A leucine on a target helix, beside an open strand edge, lies at the centre of this site on a bacterial AB hydrolase-1 domain-containing protein. All structures and outcomes described here are computed, so they are plausible predictions that no measurement has confirmed.

Target sequence: MSRLRRDGVALFYEEAGVGEPPMLLVHGLGCCHTHLTPQLEHFSDDHRVVAVDLRGHGQSDAPHQEYTIEGFADDLAWVCAQLGLENPVVVGHSLGGEICLALAASYPDLPAPSWPWTPRSCRRERGPR

Starting minibinder, 63 residues: MSNIERVKDLLRRLTGFDDDIEEIEEEKEDENTSIVTVRARGLVFVFLVENGEPFEIIVRPAQ

Computed backbone of the complex, before any changes:
Amino acid sequence: MSRLRRDGVALFYEEAGVGEPPMLLVHGLGCCHTHLTPQLEHFSDDHRVVAVDLRGHGQSDAPHQEYTIEGFADDLAWVCAQLGLENPVVVGHSLGGEICLALAASYPDLPAPSWPWTPRSCRRERGPR
Amino acid sequence: MSNIERVKDLLRRLTGFDDDIEEIEEEKEDENTSIVTVRARGLVFVFLVENGEPFEIIVRPAQ
């Protein structure tokens, strides 16, 4: 189990398994990554699986700030980039499901290797050109 | 309101994929549970719906 630090905020995750496609598991409001342990164990037989504690939840830091679905999606996109999760299947429960939808809407190229660290002539999705 | 309409409303509200739905279908699993699958924008969205409430959403590339 590991942590990633984004702008001073530690985001906790558990990782298990190997195999493609990778999977990202997103818990609901008031929960944490252990709420998805059955899914983690089930899918890790054939997939690399990452289950994240959202900002303000579980073993992640809980800074005093406003939490939004878009902010959670931004964190998850960053985590996928840091961990090299390419073309992930994203699974979310309750609020986590809404975050997965926001992730797809804001980061439609998330599964592409061209996302911000690759030179395949694609560009980051955010920001003006 | 049908499960298909509920899923379409949720998808529009959270993603803005207003008229980009290529396919949508519902498969009933039992009396209270359905799976609604949506293809849009090169993605597949799978909604597990219980008693009219989506409780799990899976998003994957269509490929």

Binder strand 4 pairs with the target through backbone hydrogen bonds from F55, I57 and V59 to target S94, G92 and V90, respectively. Binder helix 1 and strand 3 gather around target L101. Each mutant is made from, and compared with, the current lead, initially this design.

The first mutant combines L11I in helix 1 with F45W in strand 3. L11 grazes target L101, while F45 rests against L101 and A104. Predicted affinity falls sharply, and no reliable binding pose emerges. Tryptophan may be too bulky here, though either edit could be responsible.

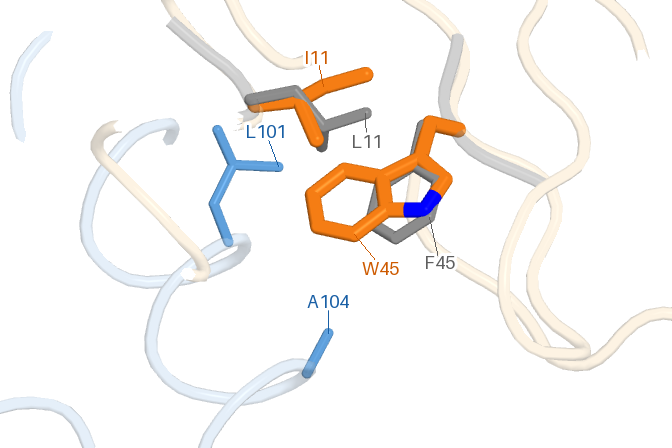
F45W and L11I are overlaid on the earlier pose near target L101 and A104, with old side chains gray, new ones orange and target residues blue. These views use one predicted model apiece and draw its polar contacts as dashes; the description keeps to bonds found in a majority of the models.

F47H, F55D and E56T come together. F47 contacts target L101, F55 pairs with target S94, and E56 lies against target V91 and H93, hydrogen-bonding to the latter. The mutant comes out behind in the prediction. D55 keeps the backbone bond and binder L11 settles against L101, but H47 and T56 only brush the target, suggesting a cost from lost packing.

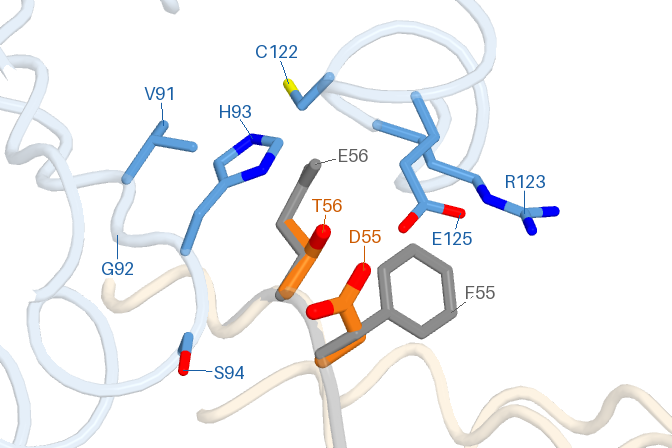
E56T and F55D are shown by target V91, G92, H93 and S94.

L10Y and I57N replace residues that both touch target L101; I57 also covers target G97. The pair is predicted to be very harmful, leaving no dependable pose. A polar asparagine in this nonpolar patch is a plausible cause, as is the larger tyrosine.

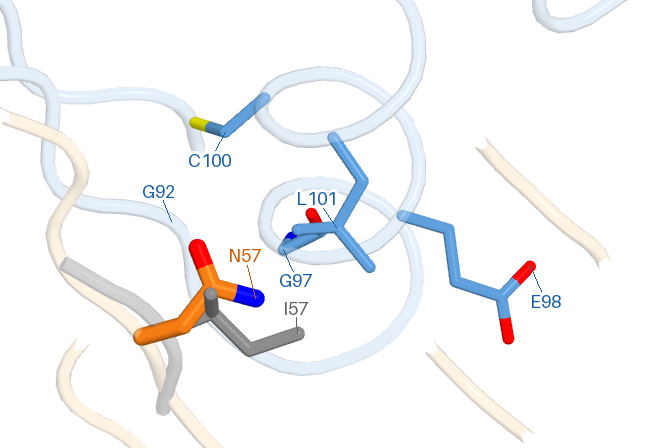
I57N is overlaid on the earlier pose near target G92, G97 and L101.

L10A alone shortens a helix 1 side chain that leans on target L101. Predicted affinity drops steeply. The binder cannot be placed with confidence, probably because alanine is too short to supply leucine's hydrophobic packing.

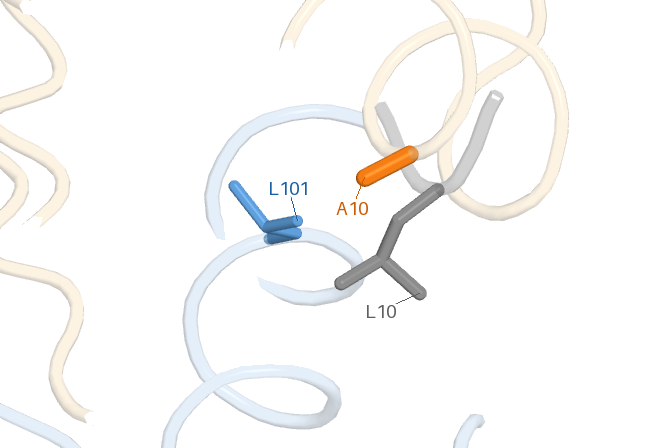
L10A is shown beside target L101.

The next mutant carries F45M, F55R and I58M, where the old residues meet target L101 and A104, S94, and V91, respectively. The prediction puts it behind the current lead. M58 adds target V89, R55 adds a backbone hydrogen bond to target H93, and binder L11 closes on L101. M45 loses A104, however, which may outweigh these gains.

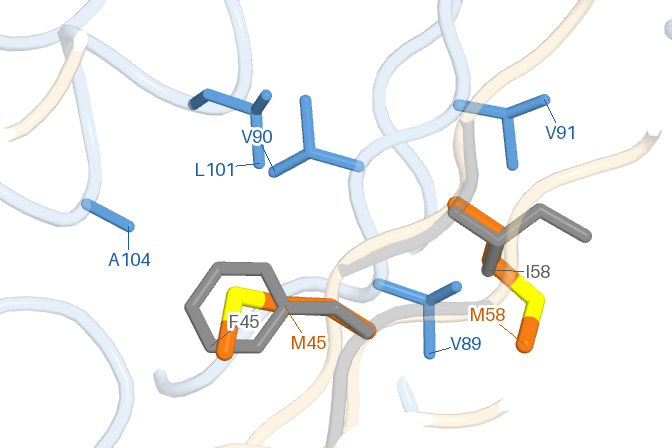
I58M and F45M appear with target V89, V91, L101 and A104.

L11F alters a marginal contact with target L101, and V59P replaces a residue that pairs with target V90 and touches C100. Together they are predicted to be severely harmful, and no credible complex forms. Proline lacks an amide hydrogen and likely disrupts strand pairing, although phenylalanine may also crowd the helix.

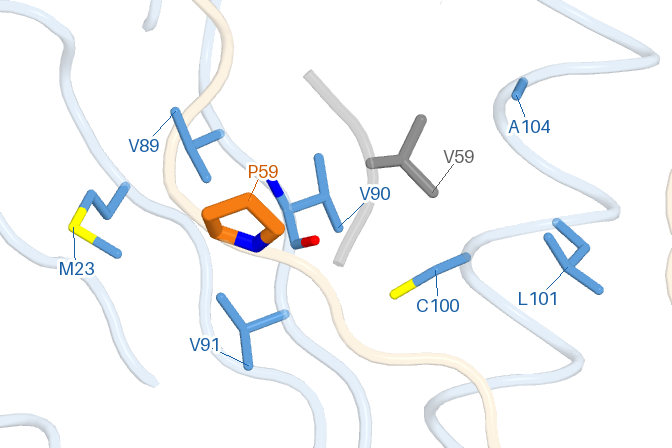
V59P is overlaid on the earlier pose near target V90 and C100.

F55P, I58L and P61Y span strand 4, where F55 bonds to target S94, I58 touches V91, and P61 sits against N87 and P111. This mutant trails far behind in the prediction. Its pose is uncertain, so contacts cannot explain the loss; a distorted strand is one possibility.

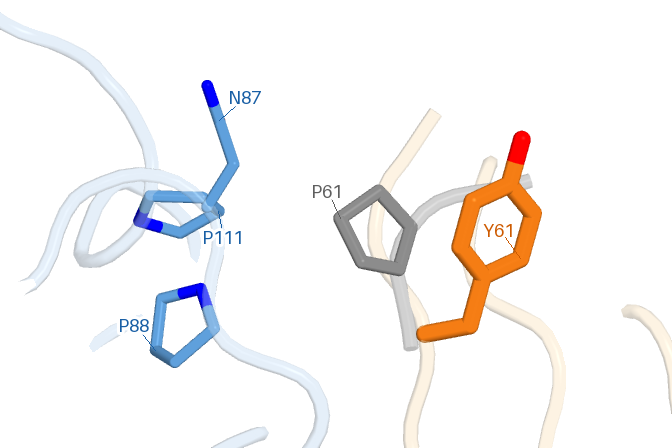
P61Y is overlaid on the earlier pose near target N87, P88 and P111.

F17L changes the loop residue resting on target A105, while E56A trims the side chain lying along target V91 and H93. A large fall in predicted affinity follows, with no trustworthy pose. Both edits shrink a contacting side chain, so either may remove useful packing.

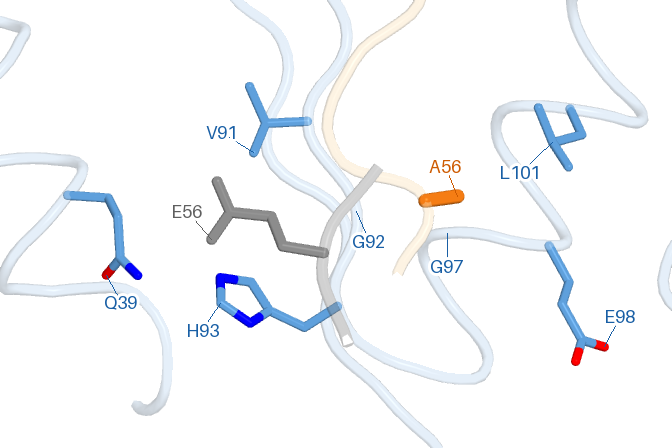
E56A is overlaid on the earlier pose near target V91, G92 and H93.

L10I, F17P and L43Y replace residues that contact target L101, A105 and, faintly, A104. The combination is predicted to be strongly harmful, and the binder finds no settled placement. Given the result for L10A, position 10 may need leucine's particular shape, but the other edits cannot be excluded.

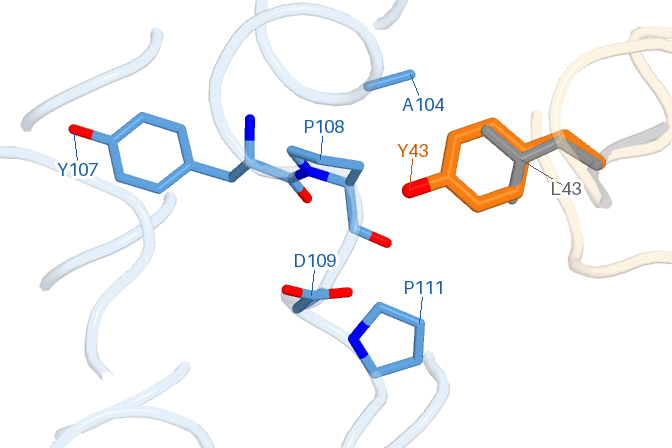
L43Y is overlaid on the earlier pose near target A104, Y107 and P108.

I57V removes a single carbon from the side chain covering target G97 and L101. Predicted affinity falls. Valine retains G97 and the backbone bond to target G92 but no longer reaches L101, and binder E56 loses its hydrogen bond to target H93. Isoleucine probably fills this space more completely.

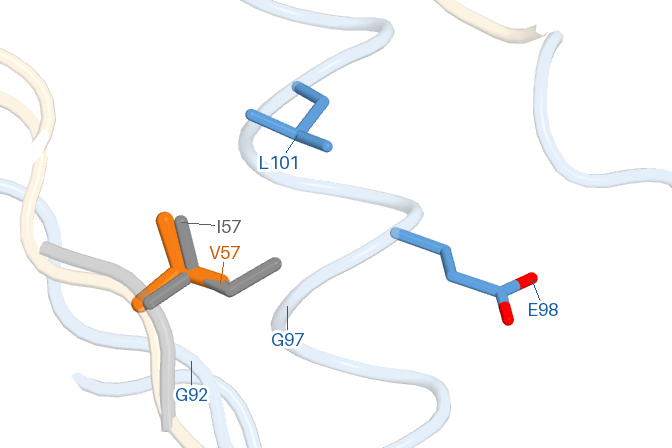
I57V is shown with target G92, G97 and L101.

E56M replaces the glutamate that touches target V91 and hydrogen-bonds to H93. The mutant comes out ahead in the prediction and becomes the current lead. Methionine lies against both residues without that bond, suggesting that a long, uncharged side chain suits this surface. The setbacks involving the shorter threonine and alanine fit this reading.

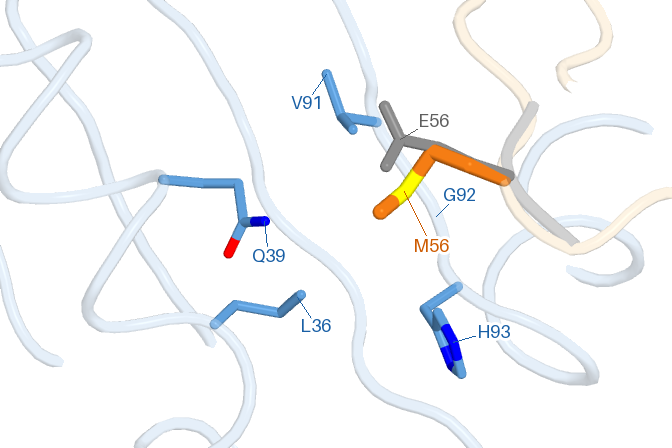
E56M is shown with target Q39, V91 and H93.

R13K edits a residue with no persistent target contact, and I57P edits the one paired with target G92 and touching G97 and L101. Predicted affinity plunges, leaving no reliable pose. Proline's disruption of strand pairing seems a likelier cause than the conservative lysine.

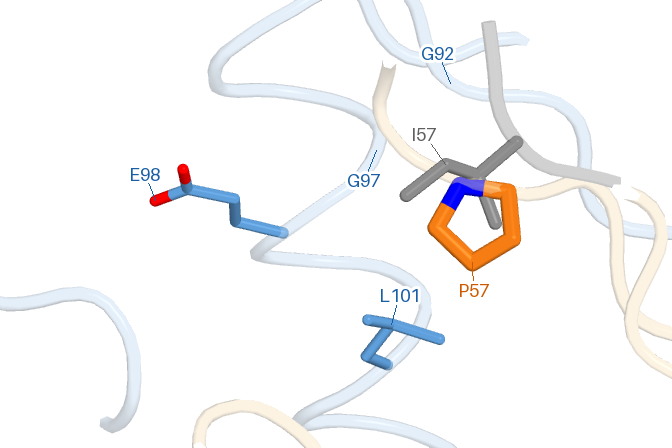
I57P is overlaid on the earlier pose near target G92, G97 and L101.

L14I in helix 1 accompanies L43W in strand 3. L14 contacts target E98 and L101, whereas L43 only skims A104. The pair is predicted to be helpful, and both edits are carried forward. I14 meets target L101 and A102, and W43 spreads across A104, P108 and L110. Broader nonpolar coverage may explain the gain, though neither edit is isolated.

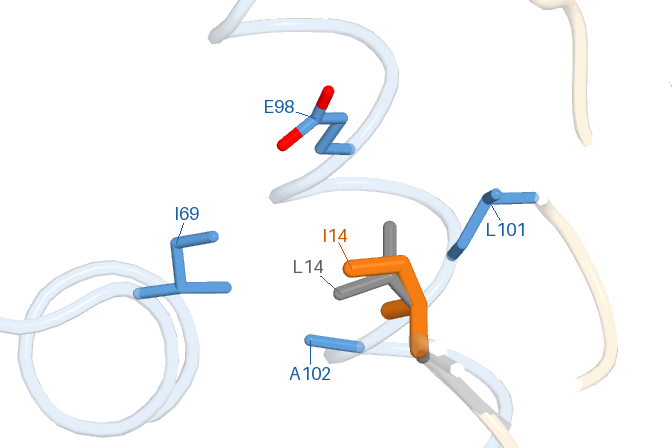
L14I appears with target I69, E98, L101 and A102.

F17W, V38I and W43F follow. F17 rests on target A105, V38 in strand 2 has no lasting target contact, and W43 covers target A104, P108 and L110. Predicted affinity rises, making this the current lead. W17 keeps A105, I38 stays off the interface, and F43 retains A104 and P108 but releases L110. These contacts do not explain the gain.

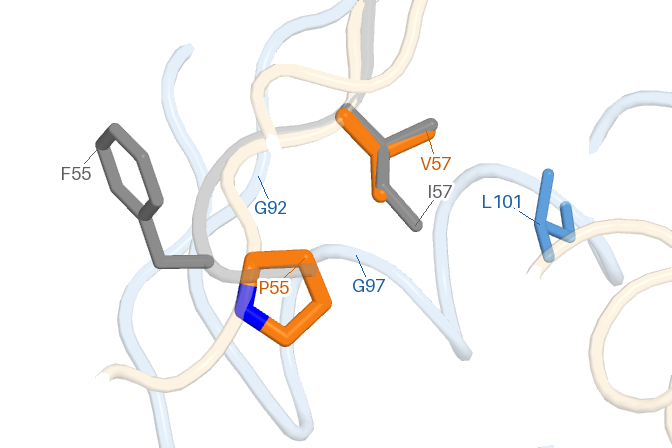
I57V and F55P, from a separate mutant, are shown with target G92, G97 and L101.

The mutant carrying F55P and I57V precedes the F17W, V38I and W43F edits, and is compared with the lead that still has W43. F55 pairs with target S94, and I57 contacts G92, G97 and L101. It comes out far behind in the prediction and is dropped. Those contacts persist, but binder P61 leaves target N87, while binder E29, V46 and P54 engage target R120, P119 and H93. Proline may strain the strand and shift the pose, so the W17, I38 and F43 design retains F55 and I57.

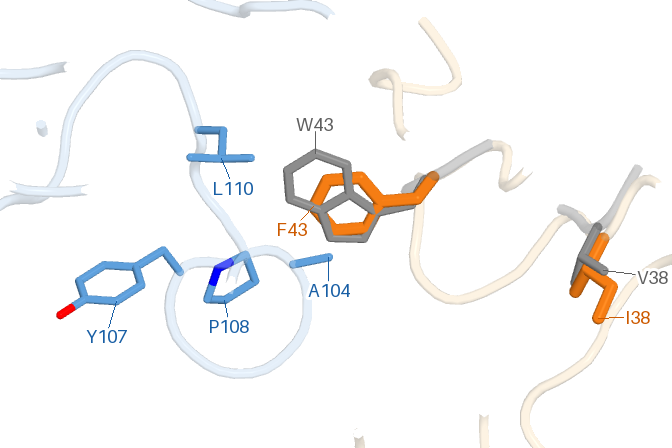
W43F and V38I are shown with target A104, Y107, P108 and L110.

R6N alters a helix residue without stable target contact, and F43K replaces the ring on target A104 and P108. The edits are predicted to be harmless but offer no clear gain, so the current lead stands. K43 keeps only A104, perhaps through its aliphatic stem, suggesting that a ring is optional here.

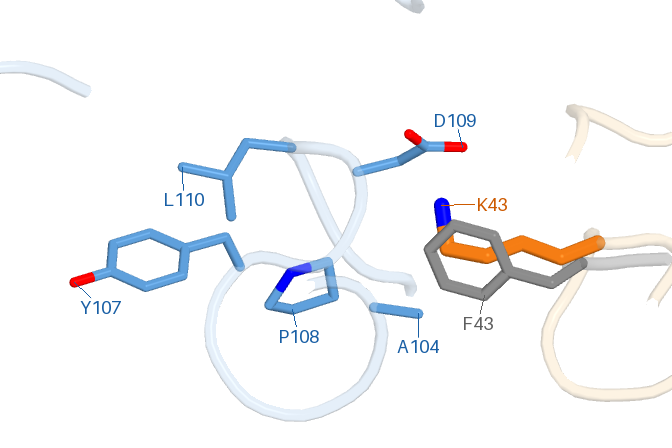
F43K appears with target A104, P108 and D109.

V59I enlarges the residue that pairs with target V90 and touches C100. Predicted affinity is essentially unchanged, and valine stays. Isoleucine preserves the backbone bond and adds packing against target V90, L101 and A104, so there appears to be room but little reward for filling it.

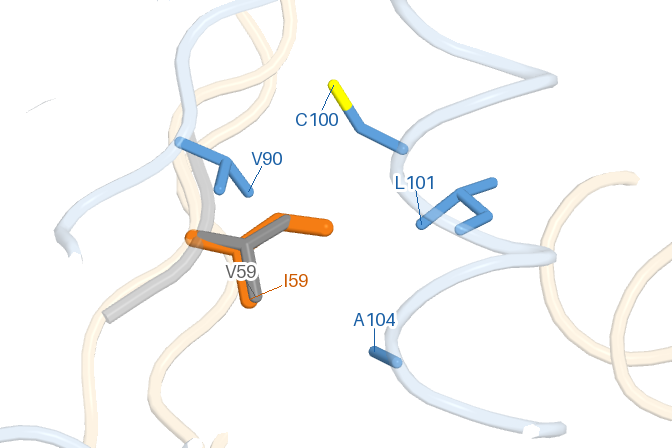
V59I is shown with target V90, C100, L101 and A104.

The best design carries L14I, F17W, V38I, L43F and E56M, and comes out far ahead of the start in the prediction. Its confidently modelled interface includes a salt bridge from binder R13 to target E98.

Final sequence: MSNIERVKDLLRRITGWDDDIEEIEEEKEDENTSIVTIRARGFVFVFLVENGEPFMIIVRPAQ

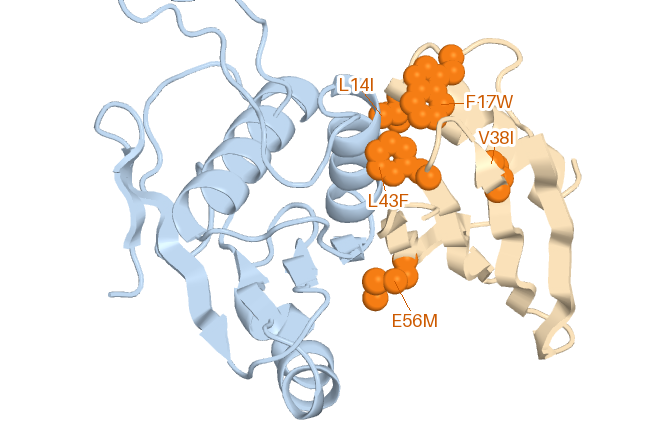
The final complex shows the target in pale blue and the binder in pale orange, with changed side chains as orange spheres.

The predictions favor a binder that pairs its backbone at 55, 57 and 59 with target S94, G92 and V90 and surrounds target L101 with nonpolar side chains. Single edits support leucine at binder position 10, isoleucine at 57, methionine at 56 against target V91 and H93, and either valine or isoleucine at 59. Combined edits suggest, less firmly, isoleucine at 14 and aromatic rings at 17, 45 and 47, while 43 is more permissive. The predictions disfavor proline at the pairing positions, shorter side chains at 10 or 57, and polar replacements facing target L101.